The target was a TlpA disulfide reductase family protein from Enterococcus faecium.

Target sequence: KYDLTMVNVFATWCKACVKEIPDLVEVQNEMKSKGVNIVGVVTDPVDDNGENKEAIEKSKLIHEKTKASYPFLMPDVEWQHFF

Starting antibody Fv, numbered sequentially along each chain: VH: QVQLVQSGAEVKKPGSSVKVSCKASGGSFSYHPIGWVRQAPGQGLEWVGSVNPMSGTTNYARKFQGRVTITADKSSNIAYMELTSLRFEDTAVYYCARVDFGFDPKPKDVDDYYLVVWGQGTTVTVSS VL: QSALTQPPSASGSPGQSVTISCTGTYNDIGKYKYVSWYQQHAGKVPKLMIFENNLRPSGVPDRFSGSKSGNTASLTVSGLQAEDEADYYCSSSAGDDVNIVFGGGTKLTVL

Here is the predicted structure of the unmutated complex.
């Protein structure tokens, strides 16, 4: 269905990574009609102590604030959340 | 879940030094700055300074410049605050706290920091 | 010499709303600065109640709300309860680095 899928991998603790997400949202908005998809993958939703609730909540806040039209996937958490 | 556990209470004489430790549980130590806040008896919260464990970058409040050294040991997940030339007015509870940043997509360069997780505090008493 | 000014005390009766102010300069609280609020019960460690002017961490009841207008931030506690009796501190970032300034604190008494 898409010609290309770009995967943006980031951690919520990485200020520089998070600050670049708005630029990716602009890219996705420009390239969506050209068969390009973007998927975000959050790397810190789980730590040595189990679920990293702070990171999960922060990734959702970032998604809301940037108005990203693409999903932020949270491995292990996203699976449980959808099912 | 994430905890910061500080070293025990200290009683020090004027002119001496104190070094307070702050051990983080969990694997997130290197990724967040550690800040230090003190509170003298009956007084408010006062910022001392911070260290970024990943870069070693430190920031000290003007009042403490020249007397405080804040360090981090990534291998042990411990941050330290050392305050020298102690005075009676340095008597306080000293807290460590994990720092997080705020985010605003427009403008992207808004600076915002806040303290999410706090240690239990270390009482330092300066007495002759 | 706090850069952020709070009233030293505030009070209200159970069920009422109380608003605590935090005033700074444009460079301290203005358009491009965020304010956080901390609650501290006597003998306890501070707890983050509001960040980014008006956001609540998980577990903080929605009767705690924050706002900012010009150089003044406000914490409003609605439906006041006895356990809300505590000291409240605002904070903002100072400069470009991790460097925080606190308000002088407000002792909230529930009558």
């Amino acid at each position: 269905k898409y010609d290309l899928t770009m995967v943006n991998v980031f951690a919520t603790w990485c200020k520089a990574c998070v600050k670049e997400i708005p630029d990716l949202v602009e890219v996705q908005n420009e390239m969506k009609s050209k068969g390009v998809n973007i998927v975000g993958v959050v790397t810190d939703p789980v730590d040595d102590n189990g679920e990293n609730k702070e990171a999960i909540e922060k990734s959702k806040l970032i998604h809301e604030k940037t108005k990203a039209s693409y999903p932020f996937l949270m491995p292990d958490v996203e699976w449980q959340h959808f099912f | 879940q994430v905890q910061l556990v500080q070293s025990g209470a200290e009683v020090k004489k004027p002119g001496s030094s104190v070094k307070v430790s702050c051990k983080a549980s969990g694997g997130s130590f290197s990724y967040h700055p550690i800040g230090w806040v003190r509170q003298a008896p009956g007084q408010g919260l006062e910022w001392v300074g911070s260290v970024n464990p990943m870069s070693g970058t430190t920031n000290y409040a003007r009042k403490f410049q020249g007397r405080v050294t804040i360090t981090a040991d990534k291998s042990s997940n411990i941050a330290y605050m050392e305050l020298t030339s102690l005075r009676f007015e340095d008597t306080a509870v000293y807290y460590c706290a994990r720092v997080d940043f705020g985010f605003d997509p427009k403008p992207k360069d808004v600076d915002d920091y806040y303290l999410v997780v706090w240690g239990q505090g270390t009482t330092v008493t300066v007495s002759s | 010499q706090s850069a952020l000014t709070q009233p030293p005390s505030a009070s209200g009766s159970p069920g009422q709303s109380v608003t605590i102010s935090c005033t700074g300069t444009y460079n301290d609280i203005g358009k491009y600065k965020y304010v956080s609020w901390y609650q501290q019960h006597a003998g306890k460690v501070p707890k983050l109640m509001i960040f980014e002017n008006n956001l609540r961490p998980s577990g903080v009841p929605d009767r705690f709300s924050g706002s900012k207008s010009g150089n003044t931030a406000s914490l409003t506690v609605s439906g006041l309860q006895a356990e809300d009796e505590a000291d409240y501190y605002c904070s903002s970032s100072a400069g470009d680095d991790v460097n925080i300034v606190f308000g002088g604190g407000t002792k909230l008494t529930v009558l």

Every structure and every effect of an edit described here came from computational prediction, with nothing measured.

## Variant 1

Heavy-chain Y31T/F101E/D111W ranked worse than the starting design, which remained the working design. Y31 in CDR-H1 had rested on target W13. In CDR-H3, F101 had nestled among target W13, C14, K15, V18 and K58, while D111 formed a salt bridge with target K15. The variant could not be placed reliably, but giving up those rings and that charge pair was a plausible cause.

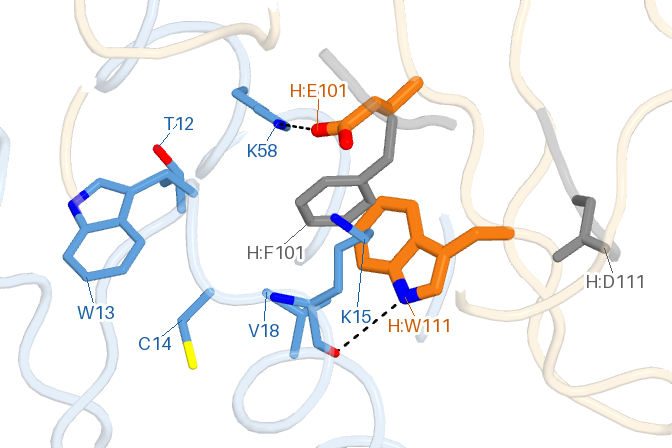
Heavy-chain F101E/D111W near target W13, K15 and V18, with old side chains gray, new ones orange and target residues blue. Throughout, dashed lines are the polar contacts of just the one model drawn; the text follows the consensus of the predictions, so the two can differ.

## Variant 2

Heavy-chain R98F/F101E/V116R was far inferior by the score. In CDR-H3, R98 had formed a salt bridge with target E54, and V116 had grazed the same glutamate. No dependable pose emerged. Phenylalanine could not replace that charge pairing, and glutamate at 101 probably suited the nonpolar surfaces of target W13 and V18 poorly.

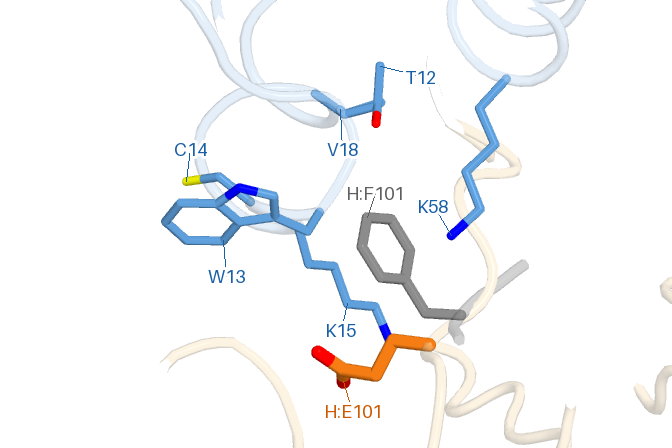
Heavy-chain F101E beside target W13, K15, V18 and K58.

## Variant 3

With heavy-chain Y31L/D100Y/F103D, the design ranked far worse. In CDR-H3, D100 had paired with target K58, and F103 had lain against target V18, K19, P22, K65 and T66. The new pose was uncertain. Although lysines lined that helical surface, their hydrocarbon stems may have favored a ring over a short, charged aspartate.

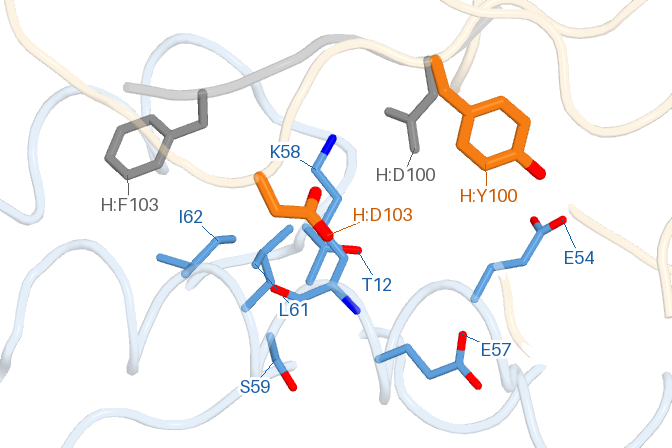
Heavy-chain F103D/D100Y, laid onto the earlier design's pose, near target K58, L61 and I62.

## Variant 4

Heavy-chain S28Y/G102A/P105M ranked better and became the working design. S28 in CDR-H1 had made no lasting contact, whereas tyrosine lay against target D44 and D47 and hydrogen-bonded to the backbone of target V46. In CDR-H3, methionine at 105 kept proline's contacts with target P22 and K65 and also reached T66, while position 102 still made no steady contact.

Elsewhere, heavy-chain Q1 and V116 engaged target E54, and heavy-chain M54 left target W13. The longer side chains at 28 and 105 plausibly helped by covering more surface, though no edit was tested alone.

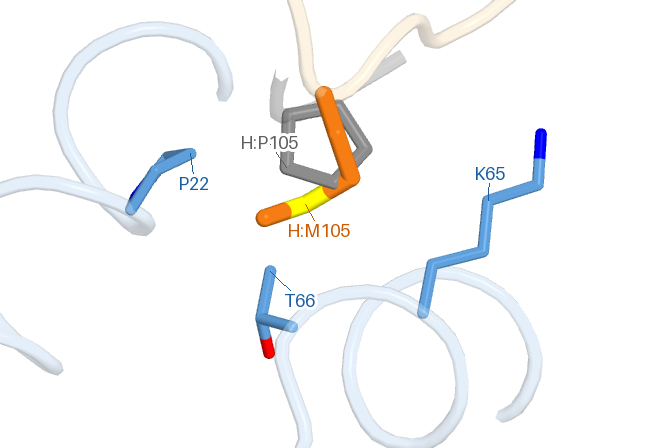
Heavy-chain P105M beside target P22, K65 and T66.

## Variant 5

Heavy-chain F101Q/D109E with light-chain G30F was inferior to the new working design. Glutamine at 101 preserved the backbone hydrogen bond to target K58 but lost the ring's packing against target W13, K15, V18 and K58. Heavy-chain F103 also slipped off target P22 and I62. The other edited positions made no steady contact before or after, which suggested that the ring at 101 supplied something its backbone bond could not.

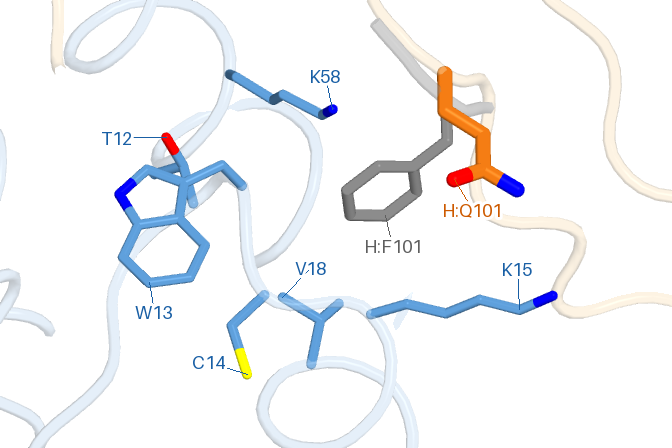
Heavy-chain F101Q near target W13, K15, V18 and K58.

## Variant 6

Heavy-chain Y31W/R98P/F101K ranked far worse. The edits enlarged the ring facing target W13, removed the arginine paired with target E54, and put a positive charge where F101 had touched target K15 and K58. With no trustworthy pose, charge repulsion and a CDR-H3 distorted by proline remained only possible explanations.

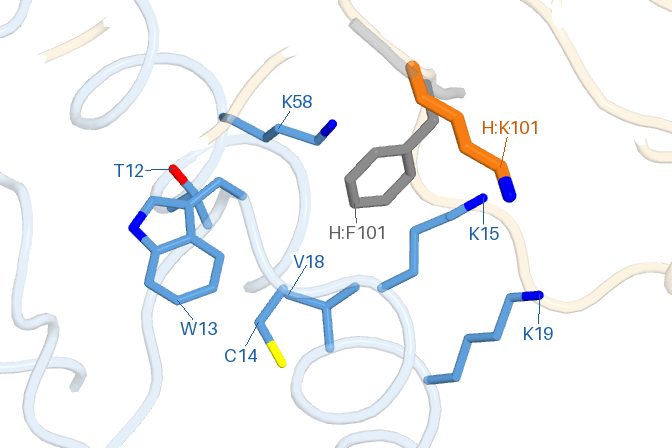
Heavy-chain F101K, laid onto the earlier design's pose, near target W13, K15 and K58.

## Variant 7

Combining heavy-chain G27R/F101N with light-chain E52W gave a far inferior score. Heavy-chain G27 had only brushed target D48, but light-chain E52 in CDR-L2 had formed a salt bridge with target K65. The model found no convincing placement. Tryptophan could not supply that charge, and asparagine was probably too small and polar to stand in for F101.

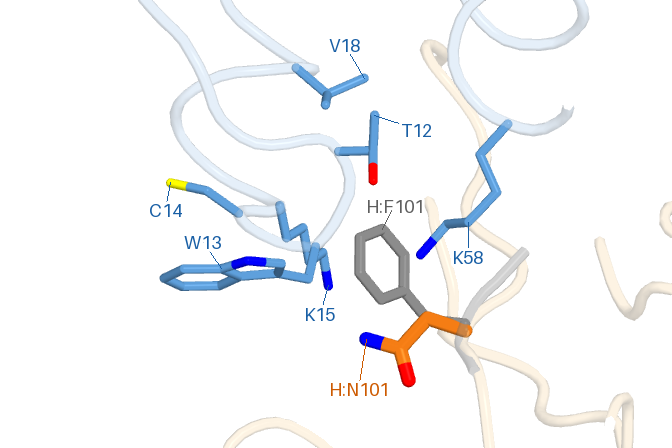
Heavy-chain F101N near target W13, V18 and K58.

## Variant 8

Heavy-chain G26P/G27M/V117F ranked worse. G26 in CDR-H1 had made a backbone-to-backbone hydrogen bond with target D48. Proline, which has no amide hydrogen and restricts the backbone, rested on target D47 instead, and M27 found no steady partner.

F117 in CDR-H3 pressed on target E54, which valine had only grazed, but heavy-chain Q1 lost its hydrogen bond there. Heavy-chain Y28 also let go of target D44 and V46, suggesting that the glycines had helped CDR-H1 fit the target's loop.

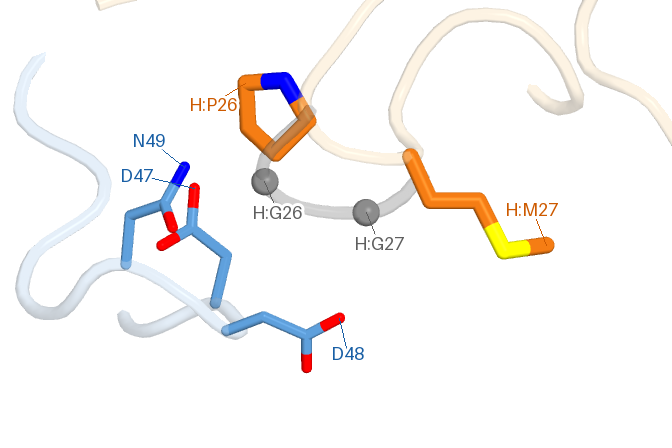
Heavy-chain G26P/G27M beside target D47, D48 and N49.

## Variant 9

Heavy-chain Y31R/V116P with light-chain S58D was inferior by the score. Arginine at 31 still lay on target W13, but proline at 116 largely withdrew from target E54. Light-chain S58 in CDR-L2 had hydrogen-bonded to target E57, whereas aspartate merely skimmed target K53, perhaps repelled by the glutamate. Heavy-chain D100 also came close to the like-charged target E54, and heavy-chain Y28 lost target D44 and V46.

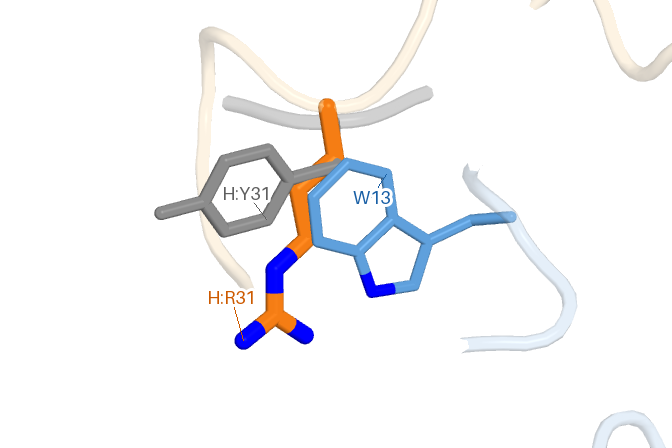
Heavy-chain Y31R beside target W13.

## Variant 10

For heavy-chain G26W/G27T/Y114P, the ranking was far worse. The glycines had sat beside target D48, and Y114 in CDR-H3 had only lightly touched target K58. No reliable pose was available to explain the drop. Glycine permits backbone shapes that other residues resist, and proline forbids many, so either loop may have changed shape.

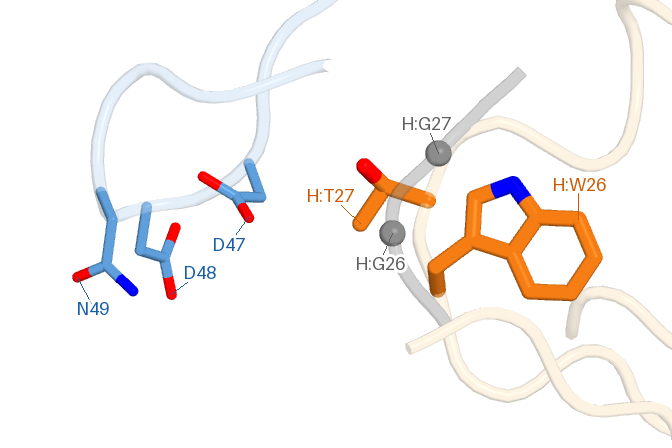
Heavy-chain G26W/G27T near target D47, D48 and N49.

## Variant 11

Heavy-chain D100E/V116I with light-chain K33R proved superior by the score and was carried forward as the working design. Glutamate at 100 gave up aspartate's salt bridge and only grazed target K58. Isoleucine at 116 packed on target E54 as valine had, and light-chain position 33 in CDR-L1 still made no steady contact.

The gains appeared elsewhere: heavy-chain V2 made a backbone hydrogen bond to target D47, heavy-chain D111 settled against target K15, and heavy-chain V117 against target E54. These conservative edits may have adjusted the overall fit, but their own contacts did not explain the improvement.

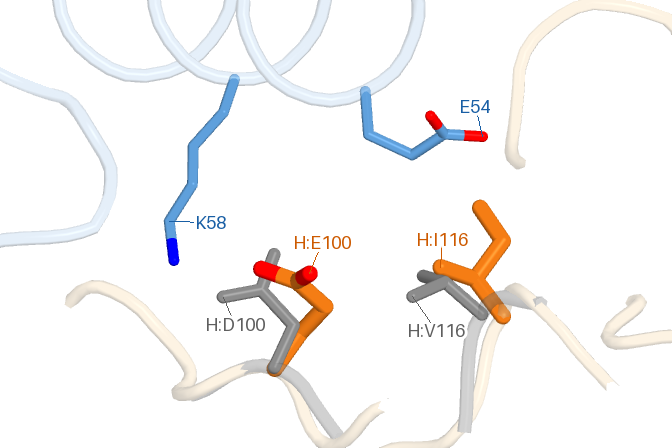
Heavy-chain D100E/V116I near target E54 and K58.

## Variant 12

Heavy-chain V117D with light-chain Y34T/F51Y ranked far worse than that design. Aspartate at 117 replaced nonpolar packing on target E54 with a probably repulsive negative charge, and heavy-chain E100 drew near the same glutamate. In the light chain, position 34 lost its faint touch on target K65, and framework position 51 lost its hydrophobic contact with target L61. Salt bridges from heavy-chain R98 to target E54 and heavy-chain E100 to target K58 appeared but did not compensate.

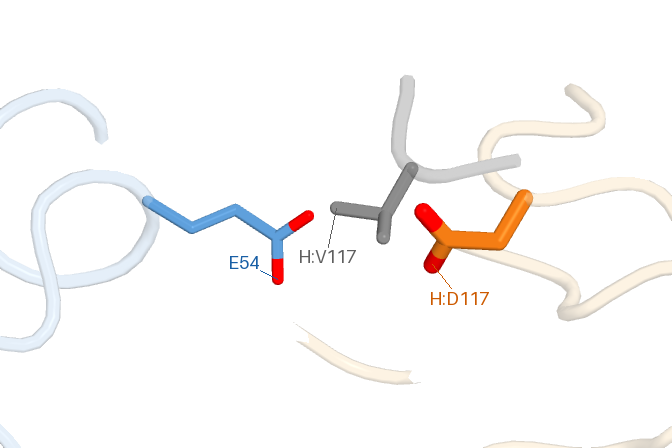
Heavy-chain V117D beside target E54.

## Variant 13

The score for heavy-chain R98N/F101Y/M105S was far inferior. Tyrosine at 101 kept most of phenylalanine's contacts and added a hydrogen bond to the backbone of target T12. However, serine at 105 retained only target T66, losing P22 and K65, and asparagine at 98 lost arginine's light contact with target N52 and E54. Heavy-chain Q1, V2 and S25 also lost hydrogen bonds to the loop carrying target D47 and N49, so the tyrosine could not be singled out.

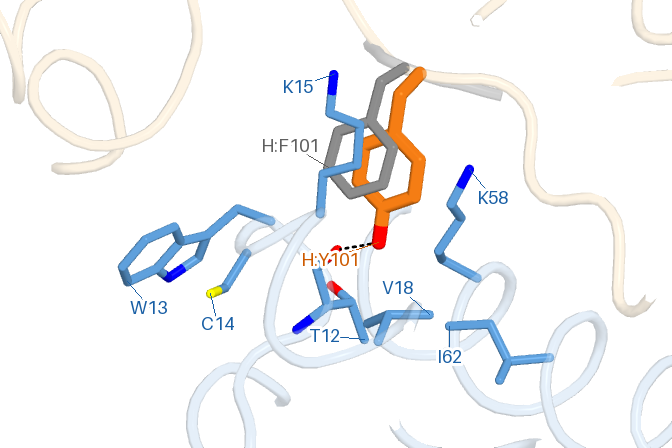
Heavy-chain F101Y among target T12, W13, K15, V18 and K58.

## Variant 14

Heavy-chain G26Q/Y31H/F103Y ranked far worse. Glutamine at 26 lost the backbone bond to target D48, and the neighboring heavy-chain N-terminus lost bonds to target D47, N49 and E51. Histidine at 31 still rested on target W13. Tyrosine at 103 held target V18, I62 and K65 but left P22 and T66, perhaps because its hydroxyl fitted poorly in that largely nonpolar site.

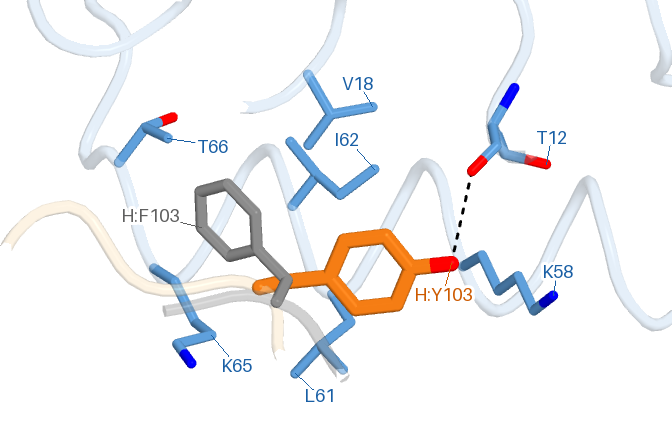
Heavy-chain F103Y near target V18, I62, K65 and T66.

## Variant 15

Heavy-chain G27Y/R98Y/F101E came out far inferior by the score. Y27 made a backbone hydrogen bond to target D47, and Y98 packed on target E54. Glutamate at 101 formed a salt bridge with target K15 and kept its backbone bond to K58, but it abandoned target W13, C14 and V18. The charge pair apparently could not offset the lost packing, together with hydrogen bonds lost from heavy-chain Q1, V2 and S25.

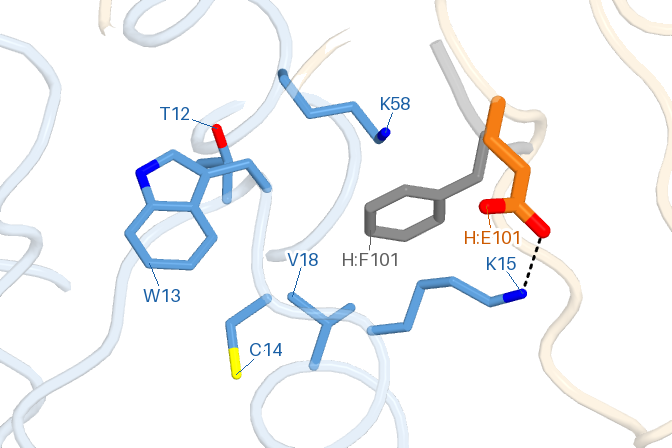
Heavy-chain F101E near target W13, K15, V18 and K58.

## What the target favored

The best design was variant 11, carrying heavy-chain S28Y/D100E/G102A/P105M/V116I and light-chain K33R. It ranked far better than the start, with moderate confidence in its predicted interface.

Final sequence: VH: QVQLVQSGAEVKKPGSSVKVSCKASGGYFSYHPIGWVRQAPGQGLEWVGSVNPMSGTTNYARKFQGRVTITADKSSNIAYMELTSLRFEDTAVYYCARVEFAFDMKPKDVDDYYLIVWGQGTTVTVSS VL: QSALTQPPSASGSPGQSVTISCTGTYNDIGKYRYVSWYQQHAGKVPKLMIFENNLRPSGVPDRFSGSKSGNTASLTVSGLQAEDEADYYCSSSAGDDVNIVFGGGTKLTVL

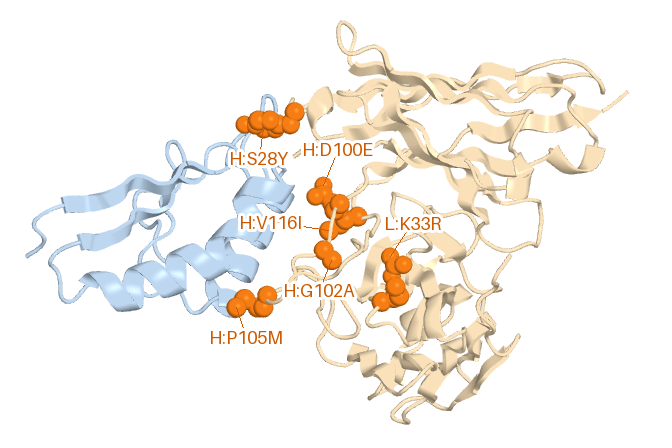
The final complex, with the target pale blue, the binder pale orange and side chains that differ from the start as orange spheres.

Because edits always came in groups, the preference at each position was an inference. On the heavy chain, the predictions favored phenylalanine at 101 against target W13 and V18, phenylalanine at 103 against target V18, P22 and I62, and a long nonpolar side chain at 105 reaching target P22, K65 and T66. Along the target's loops, they favored heavy-chain tyrosines at 28 and 31, with glycines at 26 and 27 beside target D48.

Around that core, the favored design paired acids with lysines: heavy-chain D111 with target K15 and K19, and light-chain E52 with target K65. It placed branched nonpolar residues at heavy-chain 116 and 117 against target E54, and light-chain F51 and L55 against target L61.

The predictions argued against polar or charged replacements for the central phenylalanines, new acids beside target E54 or E57, and bulky or rigid substitutes for the CDR-H1 glycines. Variants that gained a salt bridge while losing nonpolar packing and hydrogen bonds to the target's loop ranked far worse.